User: How can a small helical binder hold an exposed stretch of β-strands and loops that mixes greasy side chains with acidic ones? My target is a PqqD family protein from Sphingomonas sp.

Target: MQNFETDHGLLIGSITPNPDMLSTELDGDVVLMSAEQGRYYALDAVASSVWRRLDAGLTGEALIADLVADFQGNSEQIRADVLALLRNWLKEGLVRVDA

Starting binder: SEPEFRKIVRAYEREFLEAMVEAGRELRENGKVDAEEVRRDLEELIEEEREDMKKRADEFSEEELERFEKAIEELEDFKEQFIEALKELQ

Model: It has to cover the nonpolar surface while leaving polar groups partners or water. All structures and binding outcomes here are computed predictions, not assay measurements.

The binder uses helices 1 and 3. Its hydrophobic residues meet target Leu22, Leu26, Val31, Met33 and Tyr40, while its arginines pair with target Asp27 and Asp29. Each variant mutates the template, the best binder so far, and is compared with it.

User: Does E13M with F82Q improve or worsen binding?

Model: It greatly worsens predicted binding, leaving no reliable pose. In the template, binder Glu13 lies against target Leu26, and binder Phe82 covers target Leu22, Met33 and Ala35. A polar amide may suit that greasy patch poorly, though neither mutation is isolated.

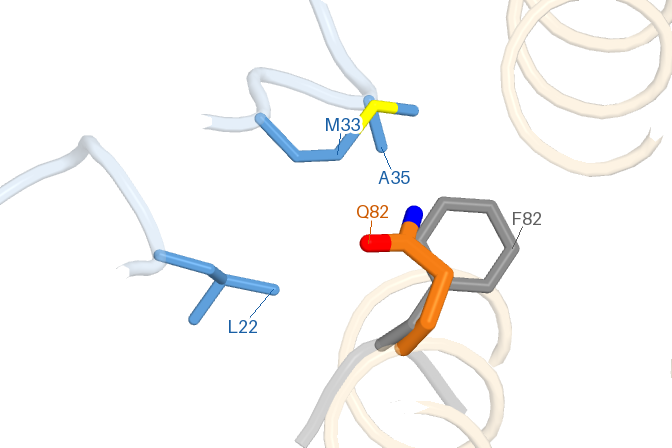
F82Q beside target Leu22, Met33 and Ala35, with the old side chain gray, the new orange and target residues blue. Throughout, dashed lines are the polar contacts of just the one model drawn; the description keeps to bonds found in a majority of the models.

User: Would dropping E18L with F78L mean missing a better binder?

Model: No, predicted binding is about the same. At binder position 78, leucine keeps only target Thr24, giving up Leu22, Ser23 and Met33. Binder Leu18 now rests on target Tyr40, perhaps compensating.

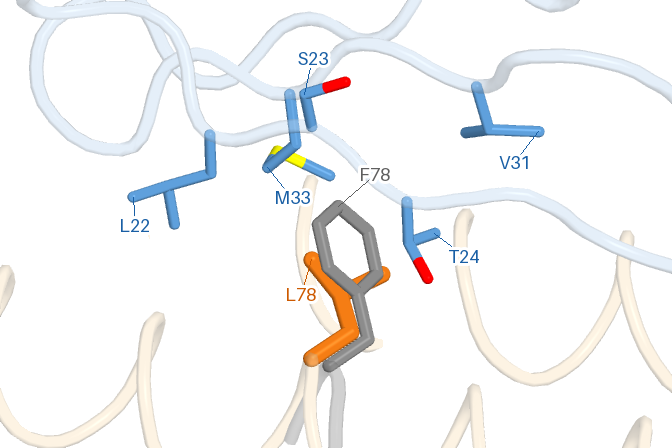
F78L near target Leu22, Thr24 and Met33.

User: How's binding affected by R6Y with R28K?

Model: Negatively, in the prediction. Binder position 6 loses its salt bridge to target Asp27, and position 28 its hydrogen bond to the target's Gln37 backbone. Tyrosine lacks arginine's charge and lysine is shorter, so both could contribute.

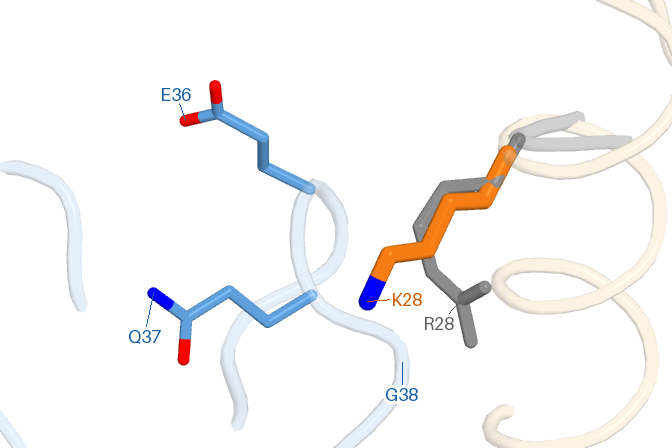
R28K near target Glu36 and Gln37.

User: Say what L17I with F78Y does to the interaction.

Model: It loosens the modelled interaction sharply, and no dependable pose emerges. Binder Leu17 normally sits on target Val31 and Tyr40. Isoleucine branches closer to the backbone, while tyrosine adds a hydroxyl near target Met33; either might disrupt the fit.

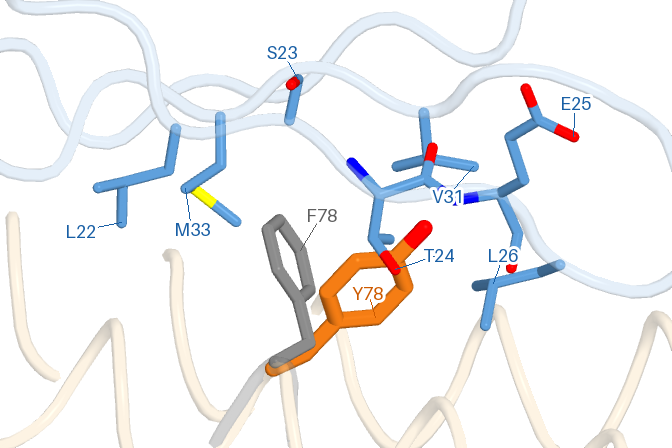
F78Y overlaid on the template's pose, near target Leu22, Thr24 and Met33.

User: In which direction do V21T and F78N push binding?

Model: Far downward, by prediction, with the pose unresolved. Binder Val21 ordinarily contacts target Gly38 and Tyr40. Both replacements bring polar groups into packing positions, and asparagine also removes the ring's broad surface.

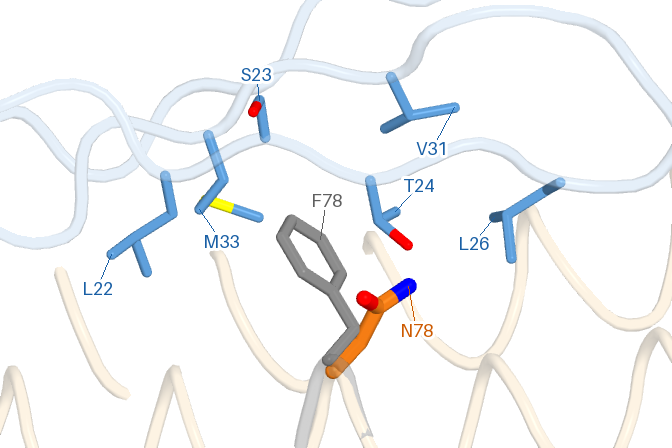
F78N overlaid on the template's pose, near target Leu22, Thr24 and Met33.

User: With E13K and L75Y, is binding tightened or loosened?

Model: Seemingly neither, as modelled. Both new side chains still lean on target Leu26. Salt bridges from binder Arg10 and Arg67 to target Asp29 and Asp27 disappear, so those particular pairs may be dispensable.

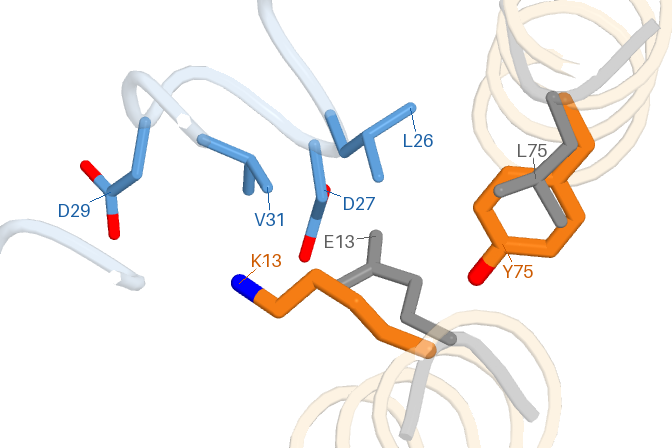
E13K and L75Y around target Leu26, Asp27 and Asp29.

User: Does F78M with Q81S improve or worsen binding?

Model: It worsens predicted binding severely, with no trustworthy placement. Methionine is greasy but more flexible than phenylalanine, and serine may be too short to reproduce binder Gln81's hydrogen bond to the target's Ser23 backbone.

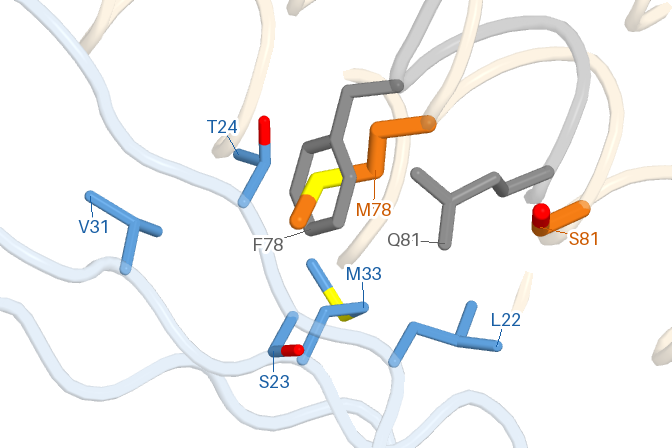
F78M and Q81S near target Leu22, Ser23 and Met33.

User: I'm tempted to drop L17I with A85V. Would I miss a better binder?

Model: No, predicted binding collapses and the pose is uncertain. Valine adds bulk where binder Ala85 meets target Leu22. Both variants containing binder Ile17 lose the pose, which casts suspicion on its shape without proving the case.

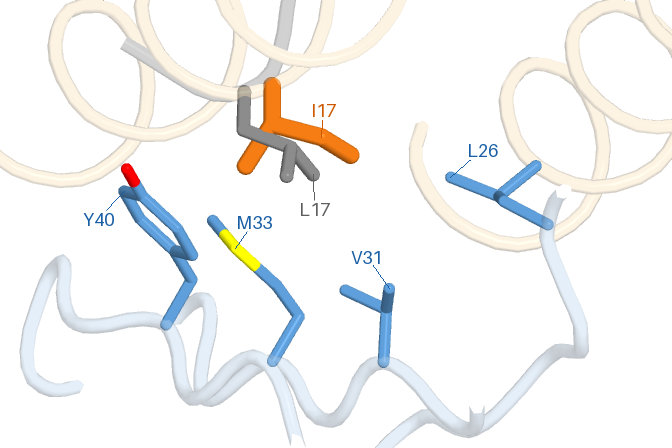
L17I near target Val31, Met33 and Tyr40.

User: How's binding affected by L17M with L86P?

Model: Very negatively, in the model, which finds no settled pose. Binder Leu86 has no consistent target contact, but proline could distort helix 3. That obscures whether methionine can replace leucine against target Val31 and Tyr40.

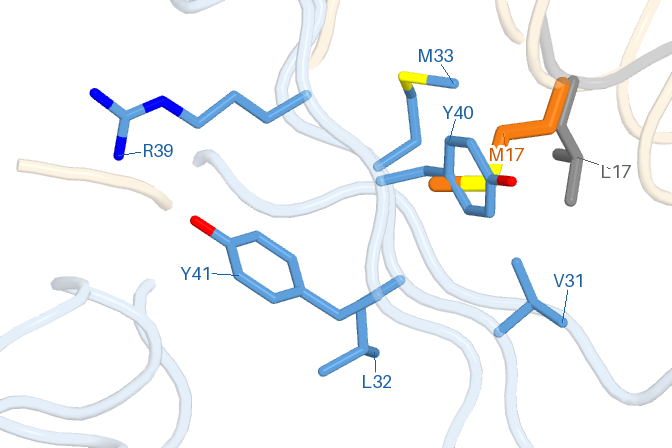
L17M overlaid on the template's pose, near target Val31, Met33 and Tyr40.

User: What do A71K and F82Y do to the interaction?

Model: They loosen it greatly, by prediction. Binder Tyr82 keeps phenylalanine's contacts, and binder Lys71 gains a hydrogen bond to the target's Glu25 backbone. However, binder Arg67 and Glu74 release target Asp27, and Glu74 also leaves target Leu26. These losses, or burial of the new hydroxyl, may be responsible.

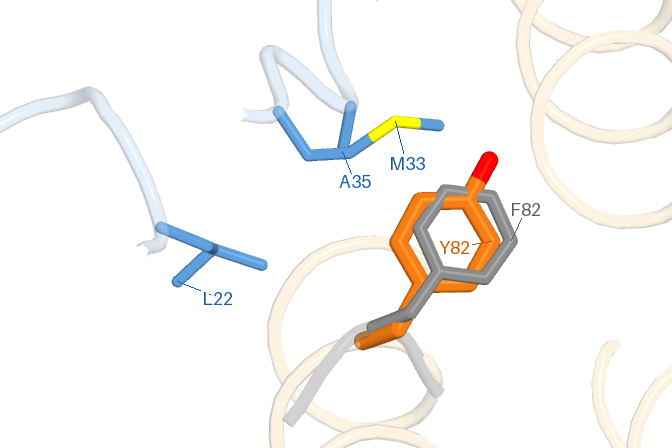
F82Y beside target Leu22, Met33 and Ala35.

User: Which way do R67F and F78Q push binding?

Model: Steeply downward in the prediction, with no convincing pose. Phenylalanine cannot form binder Arg67's salt bridge to target Asp27, and glutamine probably covers target Leu22 and Met33 poorly.

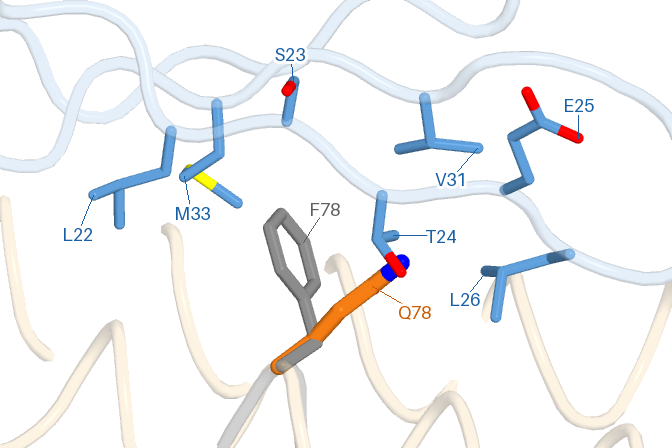
F78Q overlaid on the template's pose, near target Leu22, Thr24 and Met33.

User: With R25Q and Q81K, is binding tightened or loosened?

Model: Tightened, by the look of the model, so this becomes the template. Binder Lys81 preserves the hydrogen bond to the target's Ser23 backbone. Binder Gln25 grazes target Gly38, where arginine had no lasting contact. Such small differences don't clearly explain the gain.

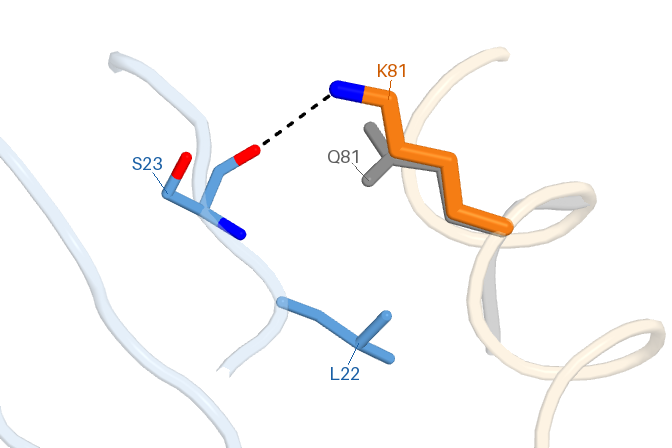
Q81K beside target Leu22 and Ser23.

User: Does V21A with L75V improve or worsen binding?

Model: Neither; the prediction looks neutral. Binder Ala21 only brushes target Gly38, Arg39 and Tyr40, and binder Val75 scarcely reaches target Leu26. Binder Glu18 gains contact with target Tyr40, possibly offsetting the lost packing.

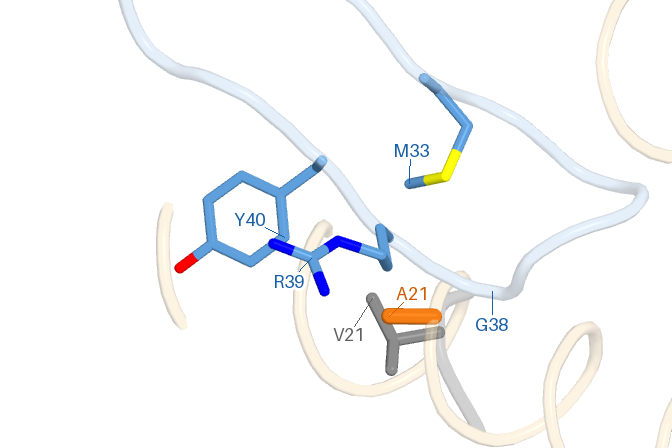
V21A near target Gly38, Arg39 and Tyr40.

User: Would dropping Q25Y with F78H cost me a better binder?

Model: No, predicted binding falls sharply, without a credible pose. Histidine keeps a ring at binder position 78, but a smaller, more polar one. Tyrosine could also crowd target Gly38.

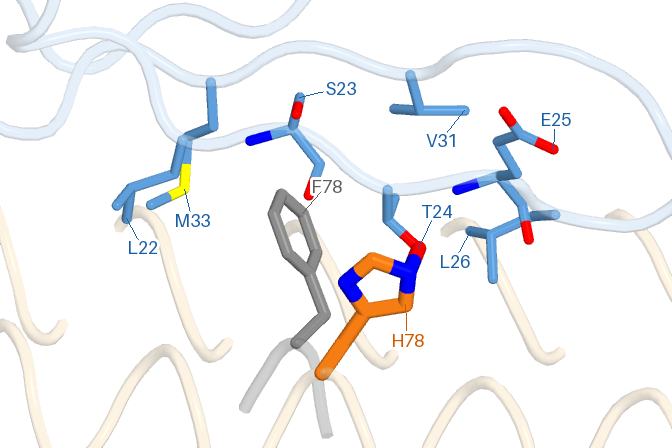
F78H near target Leu22, Thr24 and Met33.

User: How's binding affected by L17N with L89Y?

Model: Very negatively, as computed. Binder Asn17 keeps target Tyr40 but loses Val31, while binder Tyr89 keeps target Glu36 but loses Ala35. Each gives up a nonpolar partner, plausibly explaining the decline.

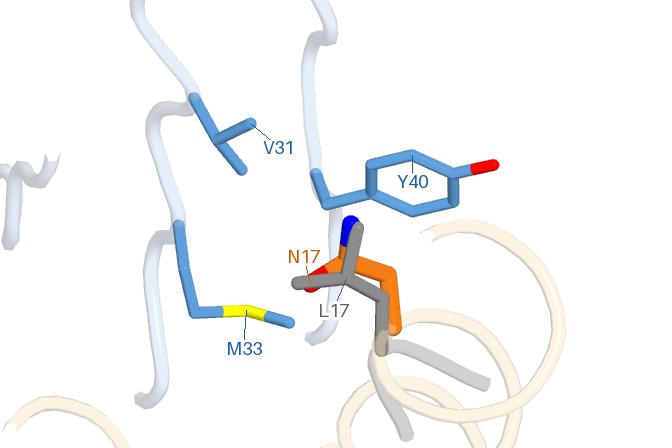
L17N near target Val31, Met33 and Tyr40.

User: Say what E74K with F78R does to the interaction.

Model: It loosens the predicted interaction drastically, leaving the pose undefined. Lysine reverses the charge where binder Glu74 meets target Leu26. Arginine brings charge toward target Leu22 and Met33, where burying it would probably be costly.

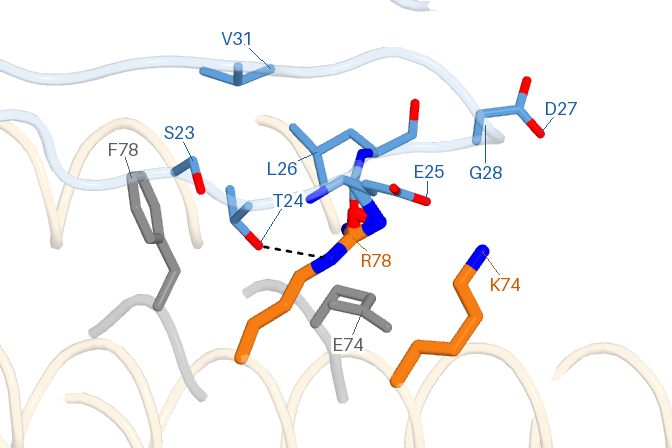
F78R and E74K near target Thr24, Leu26 and Asp27.

User: In which direction do F82L and L89T push binding?

Model: Downward, according to the model. Binder Leu82 retains target Leu22 but loses Met33 and Ala35. Binder Thr89 also leaves target Ala35 and only skims Glu36. The smaller side chains seem to leave this end underpacked.

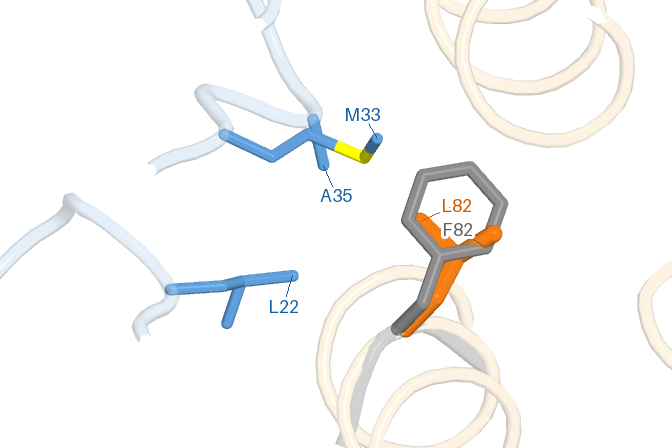
F82L beside target Leu22, Met33 and Ala35.

User: With R67Y and A85V, is binding tightened or loosened?

Model: Loosened, the prediction suggests. Binder Tyr67 hydrogen-bonds and packs against target Asp27 in place of a salt bridge, and binder Arg10 switches from target Asp29 to Asp27. Binder Val85 adds contact with target Ala35, but binder Lys81 loses its bond to target Ser23, perhaps because the added bulk shifts the helix.

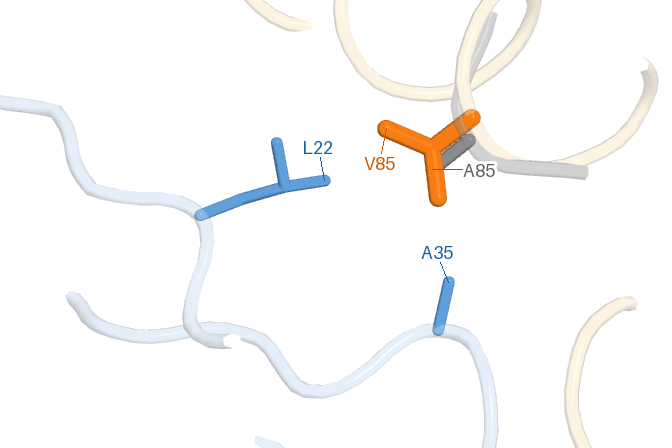
A85V beside target Leu22 and Ala35.

User: Does E13Y with G24A improve or worsen binding?

Model: It improves predicted binding, and both mutations join the template. Where glutamate touched only target Leu26, binder Tyr13 spans target Leu26, Val31 and Asp29, hydrogen-bonding to that aspartate. Binder Ala24 packs against target Ala35, which glycine hardly reached, and may steady the helix. Binder Arg6 gains bonds to target Asp29 and the Asp27 backbone, and binder Arg28 to the target's Glu36 backbone. The two mutations' contributions can't be separated.

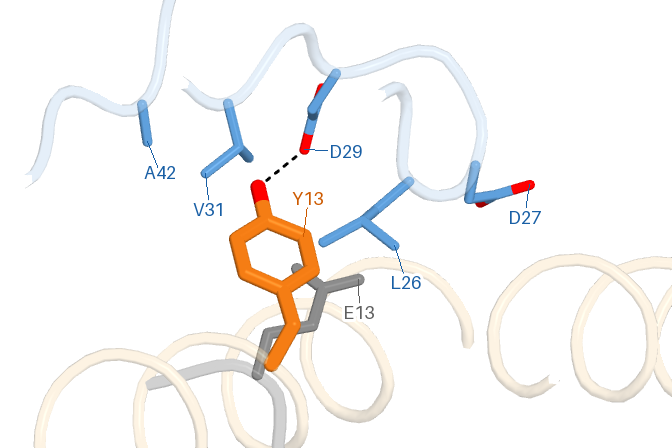
E13Y among target Leu26, Asp29 and Val31.

User: Which design is best overall?

Model: The one carrying E13Y, G24A, R25Q and Q81K. It is predicted to bind far better than the start, with a confidently modelled interface.

Final binder: SEPEFRKIVRAYYREFLEAMVEAAQELRENGKVDAEEVRRDLEELIEEEREDMKKRADEFSEEELERFEKAIEELEDFKEKFIEALKELQ

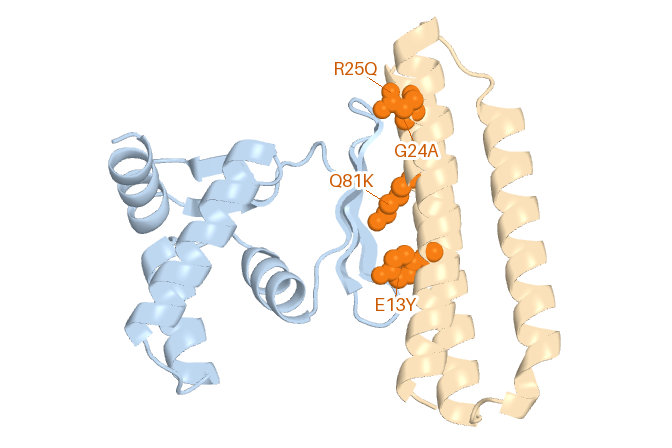
The final complex, with target pale blue, binder pale orange and side chains changed from the start as orange spheres.

User: So what does this target want from a binder?

Model: The predictions favor a hydrophobic center: binder Leu17 on target Val31 and Tyr40, Phe78 across target Leu22, Thr24 and Met33, and Phe82 and Leu89 near target Ala35. Around it, they favor binder Tyr13 linking greasy surface to target Asp29, a small Ala24, arginines facing the acidic loop, and Gln25, Arg28 and Lys81 reaching target backbone. Binder positions 21 and 75 appear to tolerate smaller nonpolar residues.

Because mutations come in pairs, these preferences are inferences. The predictions argue against polar or charged replacements at binder positions 17, 78 and 82, shrinking 82 and 89 together, and proline within helix 3. Even greasy substitutes need the right shape: every variant replacing Leu17 fares far worse, and only leucine stands in for Phe78 without a predicted loss.